The target is a DNA-binding helix-turn-helix protein from *Anaerofustis stercorihominis*, possibly one domain of a longer chain. Proteins of this class typically use a small bundle of helices to read DNA. Its sequence: MHAIYKSDTSLISAITKRIIRISEERKISIHSLAESSGIPPTTVYSLFDGKSQNPGIGVIYSLSRALDMKMDEFFSCDEMEELYKSELK

The binder is a 92-residue helical miniprotein, and its first two helices make the contact. The starting design: SKEDEIVMELFKKANKYLFRLINDEKISLDQADKDLNIVFKAQQFYFKGVELSDEDLKKFEDLIARAKAKGNDELYNVLKSILKYIKKKLAQ

Folding the sequences together gives this model.
Amino acid sequence: MHAIYKSDTSLISAITKRIIRISEERKISIHSLAESSGIPPTTVYSLFDGKSQNPGIGVIYSLSRALDMKMDEFFSCDEMEELYKSELK
Amino acid sequence: SKEDEIVMELFKKANKYLFRLINDEKISLDQADKDLNIVFKAQQFYFKGVELSDEDLKKFEDLIARAKAKGNDELYNVLKSILKYIKKKLAQ
Repeated sequence: MHAIYKSDTSLISAITKRIIRISEERKISIHSLAESSGIPPTTVYSLFDGKSQNPGIGVIYSLSRALDMKMDEFFSCDEMEELYKSELK
Repeated sequence: SKEDEIVMELFKKANKYLFRLINDEKISLDQADKDLNIVFKAQQFYFKGVELSDEDLKKFEDLIARAKAKGNDELYNVLKSILKYIKKKLAQ
């Protein structure tokens, strides 16, 4: 068996694009977001470097809470829609 | 295909209903991670042909049973519909 999270770099890309867009809209840094979530900045930065495995849902949950967003709200976005469209094609 | 669009909407709903359980604190993060992972594996099988083992199929069926036992009709119905399409594809 393979680590399931390793096999889908497009999901990680959609998540990181979502985070970048929100941080730009709210004018907050990724470092500040990590501190607010209680997640080490190095862990959050590793989402963007393309070398880490998919994060556990707990990491995403902590980030969404720091953004004052519910999980379904976080994943209801253009970046996830683009991923779904690519899966259909 | 139109069938693939229908099935994708089922997967979106399954994820949405699991996210609601997380939001409502009705599922542990550890269990939610496992459940989302097995739903994602089923999605990868259906759309990308990634192998779905007998063990993974059992885990998916266990998730359906837990949704029914908890009275989560929305999640239960969506997962049962997904399972129908998964089994159809396995038979091919």

The site on the target is a mixed surface. One end is greasy, with Leu11, Ile57 and Tyr61. The middle holds Lys70, Met71, Asp72 and Phe75, and the far end combines acidic Glu81 and Glu87 with Tyr84 and Leu88. In the starting design, binder helix 1 runs Met8, Lys12, Phe19, Ile22 and Asn23 along the far end and middle, with Ile22 also reaching Tyr61. Helix 2 places Leu29, Asp33, Leu36 and Phe40 on the greasy end, and Phe47 and Lys48 near Leu88 and Glu87. Structures and outcomes here are all computed: each effect is a structure prediction model's score for the interface, and no experiment has confirmed any of them.

The first round carries one mutation, Lys41 to Arg, in helix 2. Lys41 has no steady contact with the target. The predicted outcome is essentially no change in affinity, so the starting design remains the best design so far. Arg41 makes no steady contact either, and swapping one positive side chain for another away from the interface plausibly matters little.

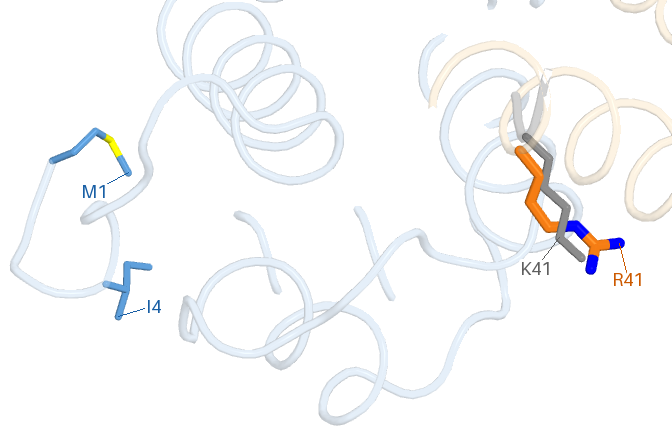
Close-up of Lys41 to Arg, with the old side chain in gray, the new one in orange and the target's Met1 and Ile4 in blue. Throughout, dashed lines are the polar contacts of just the one model drawn; some don't hold up in repeat predictions, and the text doesn't count them.

The next round pairs two helix 2 mutations, Leu29 to Phe and Asp33 to Trp. Leu29 packs against the target's Tyr61, while Asp33 packs on Ile57 and hydrogen-bonds to its backbone. With both changes in place, the interface is predicted to become weaker, and neither is kept. Phe29 now reaches Ile57, Gly58 and Tyr61, and Trp33 covers Asp8, Pro55 and Ile57, but the whole binder shifts. Asn23 loses its hydrogen bond to Asp72 and Phe40 leaves Leu11, although Asn15 and Arg20 pick up polar contacts with Tyr84 and Asp72. The added bulk probably forces the shift, though the pair cannot be separated.

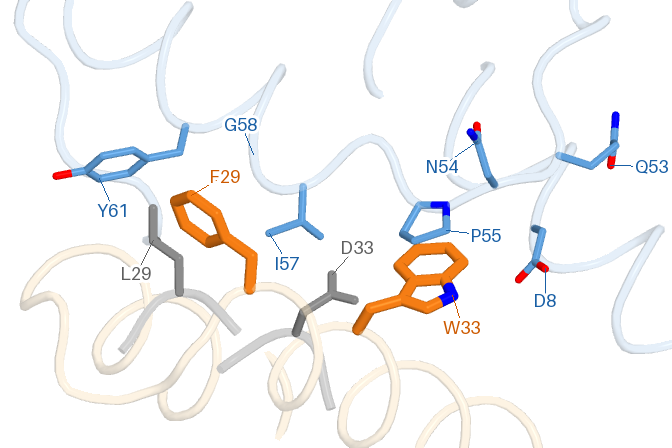
Close-up of Leu29 to Phe and Asp33 to Trp, with the target's Asp8, Gln53, Asn54, Pro55, Ile57, Gly58 and Tyr61.

Another pair follows: Phe19 to Leu in helix 1 and Lys41 to Glu in helix 2. Phe19 packs on Met71, Asp72 and Phe75, and Lys41 still touches nothing steadily. Relative to the best design so far, the pair is predicted to leave complex formation about as it was, and the design stays unchanged. Leu19 keeps all three of Phe19's contacts, Glu41 makes none, and Phe40 loses its packing on Leu11. A smaller greasy side chain seems able to serve at position 19.

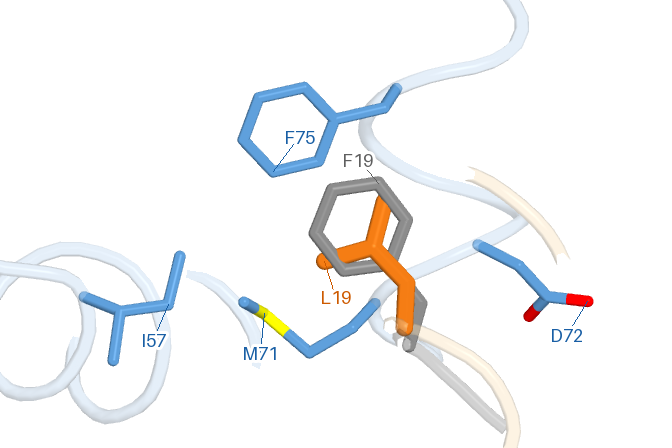
Close-up of Phe19 to Leu, with the target's Ile57, Met71, Asp72 and Phe75.

Now Asn15 to Val in helix 1 is combined with Phe47 to Leu in helix 2. Asn15 only grazes Tyr84, and Phe47 packs on Leu88. Set against the best design so far, the double variant is predicted to bind less well, and it is dropped. Val15 grazes Tyr84 just as Asn15 did, while Leu47 has no steady contact. Lys12 and Lys16 gain packing on Phe75, which evidently does not compensate. The shorter Leu47 may simply fall short of Leu88, but the two mutations were not tried apart.

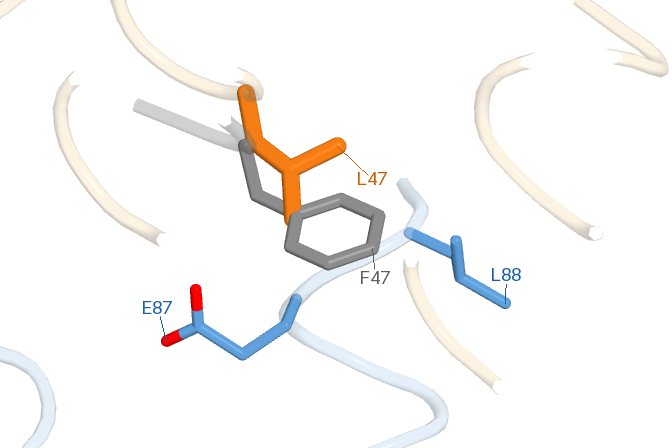
Close-up of Phe47 to Leu, with the target's Glu87 and Leu88.

Two helix 2 mutations come next, Lys34 to Glu and Phe40 to Tyr. Lys34 has no steady contact with the target, and Phe40 packs on Leu11. Relative to the best design so far, the pair probably binds better, by the model's estimate, and both mutations are carried forward. Yet the contacts listed hardly differ: Glu34 still touches nothing steadily, and Tyr40 packs on Leu11 as Phe40 did. They do not explain the gain, nor show which mutation brings it.

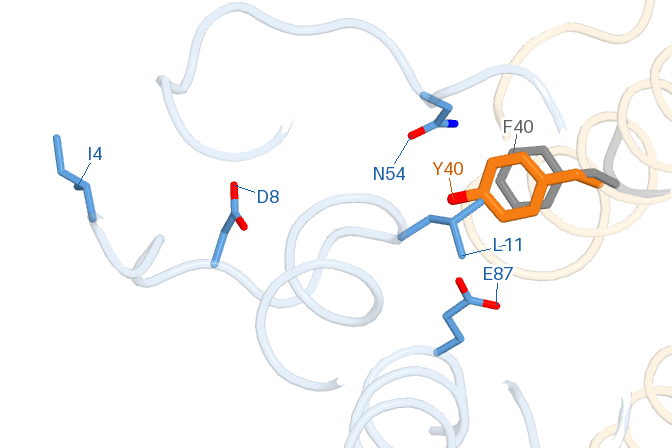
Close-up of Phe40 to Tyr, with the target's Ile4, Asp8, Leu11, Asn54 and Glu87.

From this updated design, Met8 to Lys is made alone. Met8, near the start of helix 1, packs on Tyr84 and Leu88. Of the two, the better predicted binder is the best design so far, by a wide margin, and Met8 stays. Lys8 still packs on Tyr84 but no longer on Leu88, and Lys48 loses its packing on Glu87. A charged side chain is likely a poor replacement for a greasy one beside Leu88.

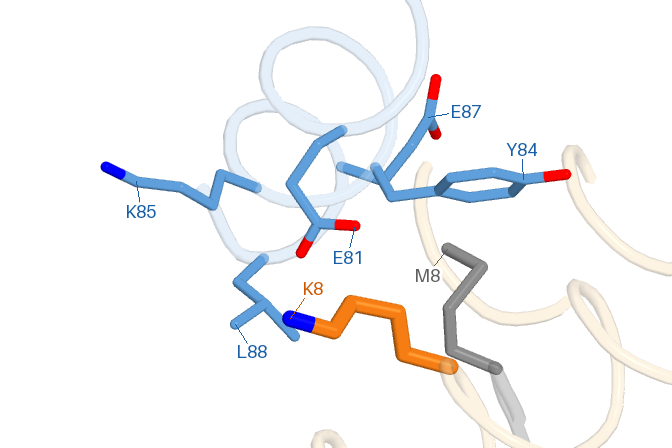
Close-up of Met8 to Lys, with the target's Glu81, Tyr84, Lys85, Glu87 and Leu88.

Position 8 changes again, this time Met8 to Tyr, together with Asp33 to Val. Met8 covers Tyr84 and Leu88, and Asp33 holds Ile57 by packing and a backbone hydrogen bond. The predicted outcome is a large loss of affinity, and both mutations are discarded. The model no longer places the binder with confidence, so no new contacts can be read. Val33 cannot make a side-chain hydrogen bond, which may contribute, but the round does not divide the blame.

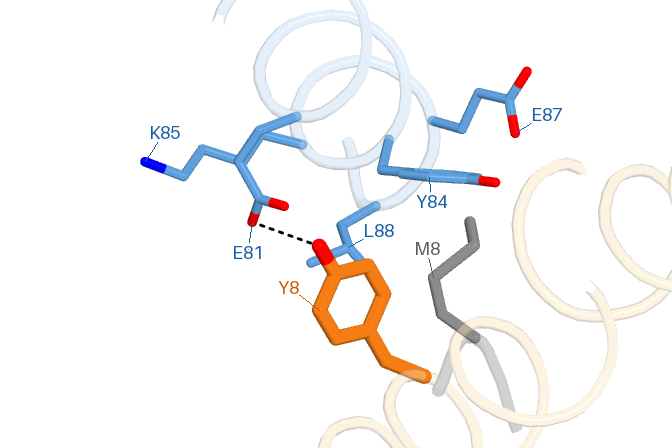
Close-up of Met8 to Tyr, with the target's Glu81, Tyr84, Lys85, Glu87 and Leu88.

Lys12 to His is a single mutation in the middle of helix 1. Lys12 forms a salt bridge with Glu81 and packs on Tyr84. With His12, the interface is predicted to become much weaker, and Lys12 is retained. Again the model gives no trustworthy placement. Histidine is shorter and mostly uncharged at neutral pH, so it is probably a poor partner for Glu81.

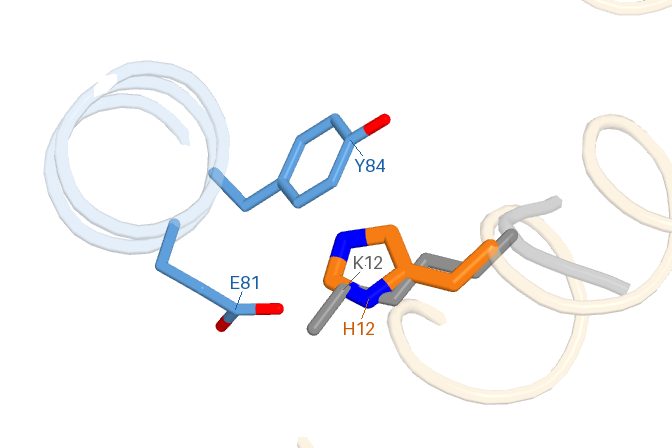
Close-up of Lys12 to His, with the target's Glu81 and Tyr84.

Lys12 changes once more, to Leu, alongside Asp33 to Asn. The residues being replaced supply the salt bridge to Glu81 and the hydrogen bond to the backbone of Ile57. Relative to the best design so far, the pair is predicted to disfavor complex formation strongly, and it goes no further. The binding pose is too uncertain to interpret. Leu12 has no charge to offer Glu81, which fits the result, though Asn33 may share in it.

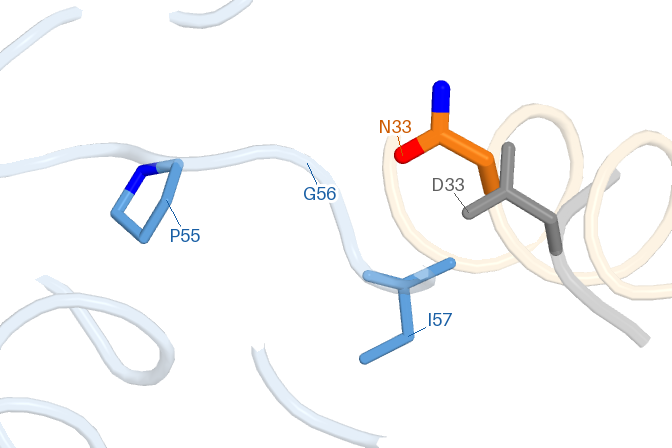
Close-up of Asp33 to Asn, with the target's Pro55, Gly56 and Ile57.

Attention moves to the end of helix 1, with Asn23 to Tyr. Asn23 packs on Lys70 and hydrogen-bonds to the backbone of Met71 and to Asp72. Compared with the best design so far, the Tyr23 variant is predicted to be far inferior, and Asn23 stays. No reliable pose emerges. Tyrosine is much larger than asparagine, and the spot probably has little room for it.

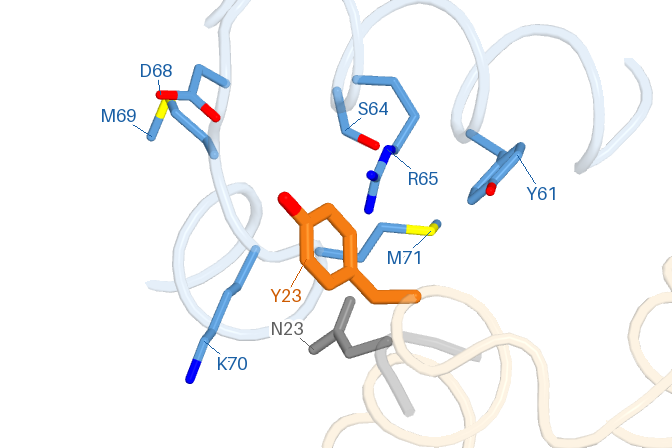
Close-up of Asn23 to Tyr, with the target's Tyr61, Ser64, Arg65, Asp68, Met69, Lys70 and Met71.

The same residue is then changed to a side chain of nearly its own size, Asn23 to Asp, with the same starting contacts to Lys70, Met71 and Asp72. Relative to the best design so far, this variant probably binds better, according to the model, and Asp23 is carried forward. Asp23 packs on Lys70 and Met71 and hydrogen-bonds to the backbone of Met71 and Asp72, while the binder's Lys16 gains a salt bridge with Asp72. A compact acidic group seems to suit this spot, beside the positive Lys70.

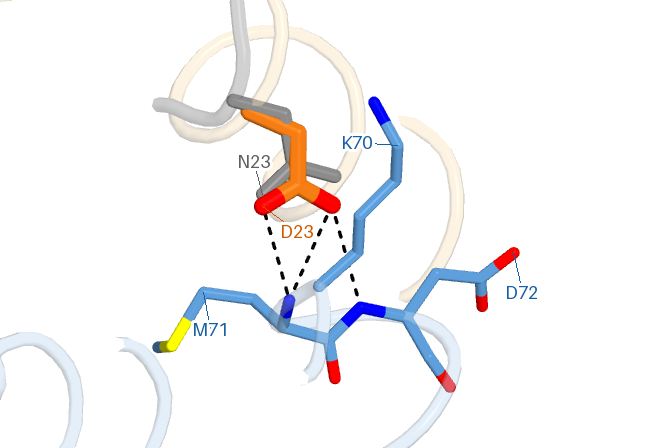
Close-up of Asn23 to Asp, with the target's Lys70, Met71 and Asp72.

With Asp23 in place, Phe19 to Trp is joined to Asp33 to Phe. Phe19 now packs on Met71 and Phe75, and Asp33 keeps its packing and hydrogen bond at Ile57. Of the two designs, the best so far is predicted to be much the better binder, and the pair is rejected. Trp19 still packs on Met71 and Phe75 and adds Asp72, while Phe33 packs on Gly56 and Ile57 without the hydrogen bond. That missing bond is a plausible cause, but Trp19 is not excluded.

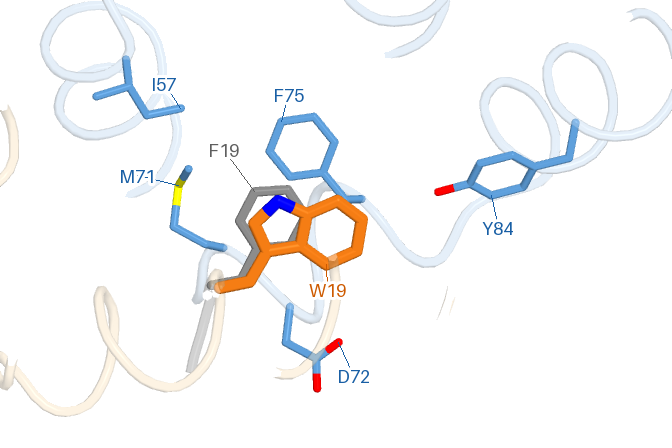
Close-up of Phe19 to Trp, with the target's Ile57, Met71, Asp72, Phe75 and Tyr84.

Two tyrosines enter helix 1 together, Met8 to Tyr and Asp23 to Tyr. Met8 packs on Tyr84 and Leu88, and Asp23 is bonded to the backbone of Met71 and Asp72. The predicted outcome is a severe loss of affinity, and neither tyrosine is kept. The model finds no dependable arrangement. Bulk at position 23 is a likely contributor, since Tyr23 alone also fared far worse.

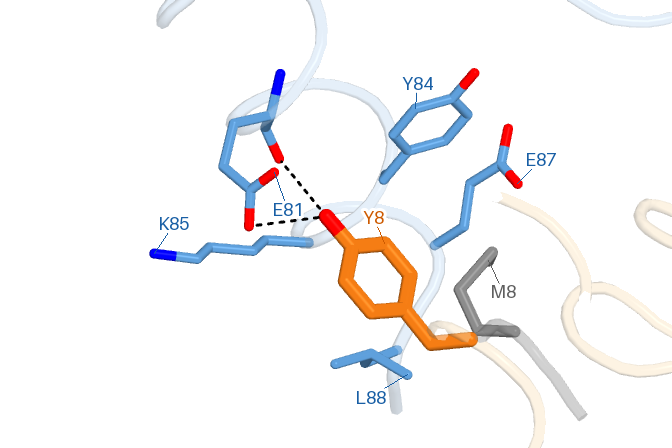
Close-up of Met8 to Tyr, with the target's Glu81, Tyr84, Lys85, Glu87 and Leu88.

Met8 to Leu comes with Lys12 to Phe, one turn apart on helix 1. Met8 packs on Tyr84 and Leu88, and Lys12 pairs with Glu81 while packing on Tyr84. Under these two mutations, the interface is predicted to become far weaker, and both are set aside. Leu8 packs on Tyr84, Glu87 and Leu88, and Phe12 on Tyr84 alone. Glu5 gains Leu88 and Arg20 a salt bridge with Asp72, but Tyr40, Gln43 and Phe47 lose contacts with Leu11, Glu87 and Leu88. The lost charge pairing with Glu81 is the likeliest reason.

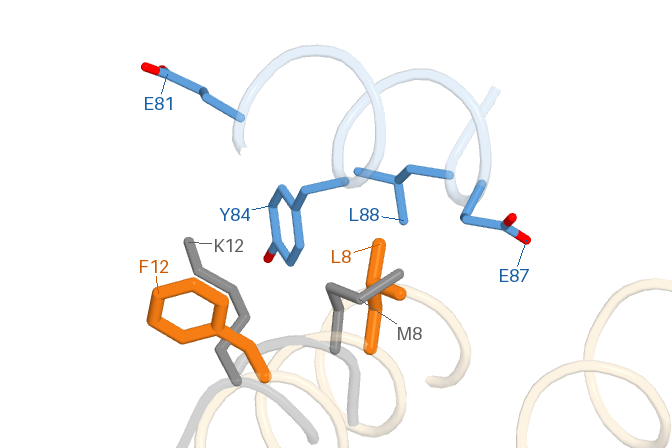
Close-up of Met8 to Leu and Lys12 to Phe, with the target's Glu81, Tyr84, Glu87 and Leu88.

Met8 to Ile is paired with Lys48 to Arg in helix 2. Met8 covers Tyr84 and Leu88, and Lys48 packs on Glu87. Relative to the best design so far, the pair is predicted to favor complex formation, and both mutations are carried forward. Ile8 packs on Tyr84, Glu87 and Leu88, and Arg48 forms a salt bridge with Glu87. Asn15 gains a hydrogen bond to Tyr84, while Phe47 leaves Leu88. A greasy residue at 8 and a positive one at 48 both match their surroundings, but their shares cannot be told apart.

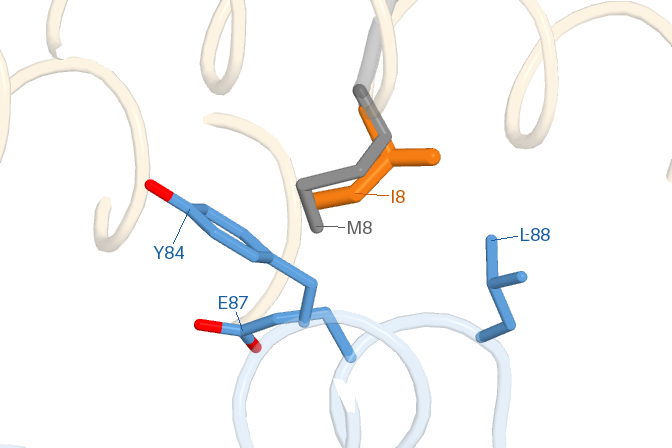
Close-up of Met8 to Ile, with the target's Tyr84, Glu87 and Leu88.

Ile22 to Leu is a single mutation late in helix 1, where Ile22 packs on Tyr61 and Met71. Set against the best design so far, the Leu22 variant is predicted to be practically indistinguishable, and Ile22 stays. Leu22 keeps both contacts, Leu29 adds Ile57 and Gly58, and Arg48 packs on Glu87. The two side chains are equally greasy and alike in size, which probably explains the tie.

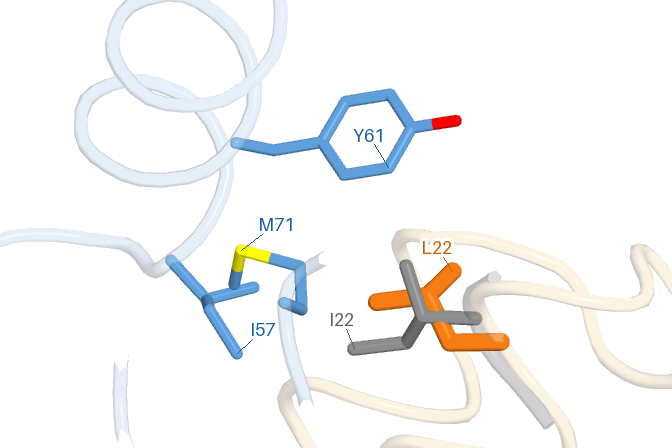
Close-up of Ile22 to Leu, with the target's Ile57, Tyr61 and Met71.

The overall best is therefore the design with Ile8, Asp23, Glu34, Tyr40 and Arg48, predicted to bind far better than the starting one. Its sequence: SKEDEIVIELFKKANKYLFRLIDDEKISLDQADEDLNIVYKAQQFYFRGVELSDEDLKKFEDLIARAKAKGNDELYNVLKSILKYIKKKLAQ

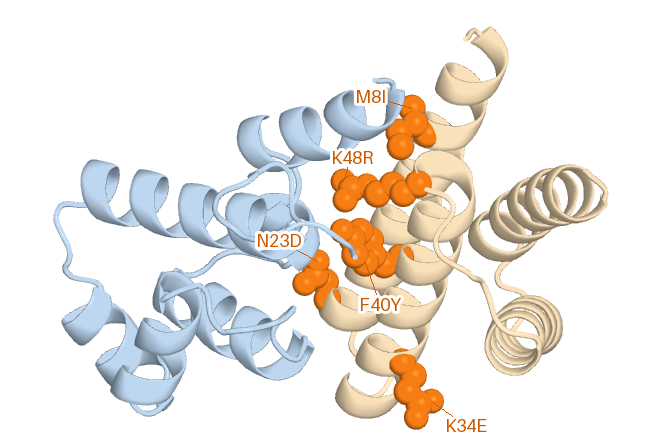
The whole final complex, with the target in pale blue, the binder in pale orange and the side chains that differ from the start as orange spheres.

Taken together, the predictions favor a binder that matches this target's alternation of greasy and acidic patches. Position 12 carries much of the interface and wants lysine, for Glu81 and Tyr84: His alone is far worse, and Leu and Phe fail in company. Position 8 wants a greasy, unbranched or modestly branched side chain against Tyr84 and Leu88. Met and Ile serve, Lys is strongly disfavored, and Tyr looks poor, though it was only tried with other mutations. Position 23 wants something small and polar that can bond to the backbone near Met71, with Asp favored over Asn and bulky Tyr to be avoided.

At position 33, keeping Asp beside Ile57 is the safer choice, since every round that replaces it is predicted to do worse, but always with a second mutation present. Positions 19 and 22 need greasy packing around Met71 and tolerate Leu. A positive residue at 48 suits Glu87, and an aromatic one at 40 suits Leu11, although the gains seen with Arg48 and Tyr40 each came in a pair. Position 41, away from the contacts, offers little to gain.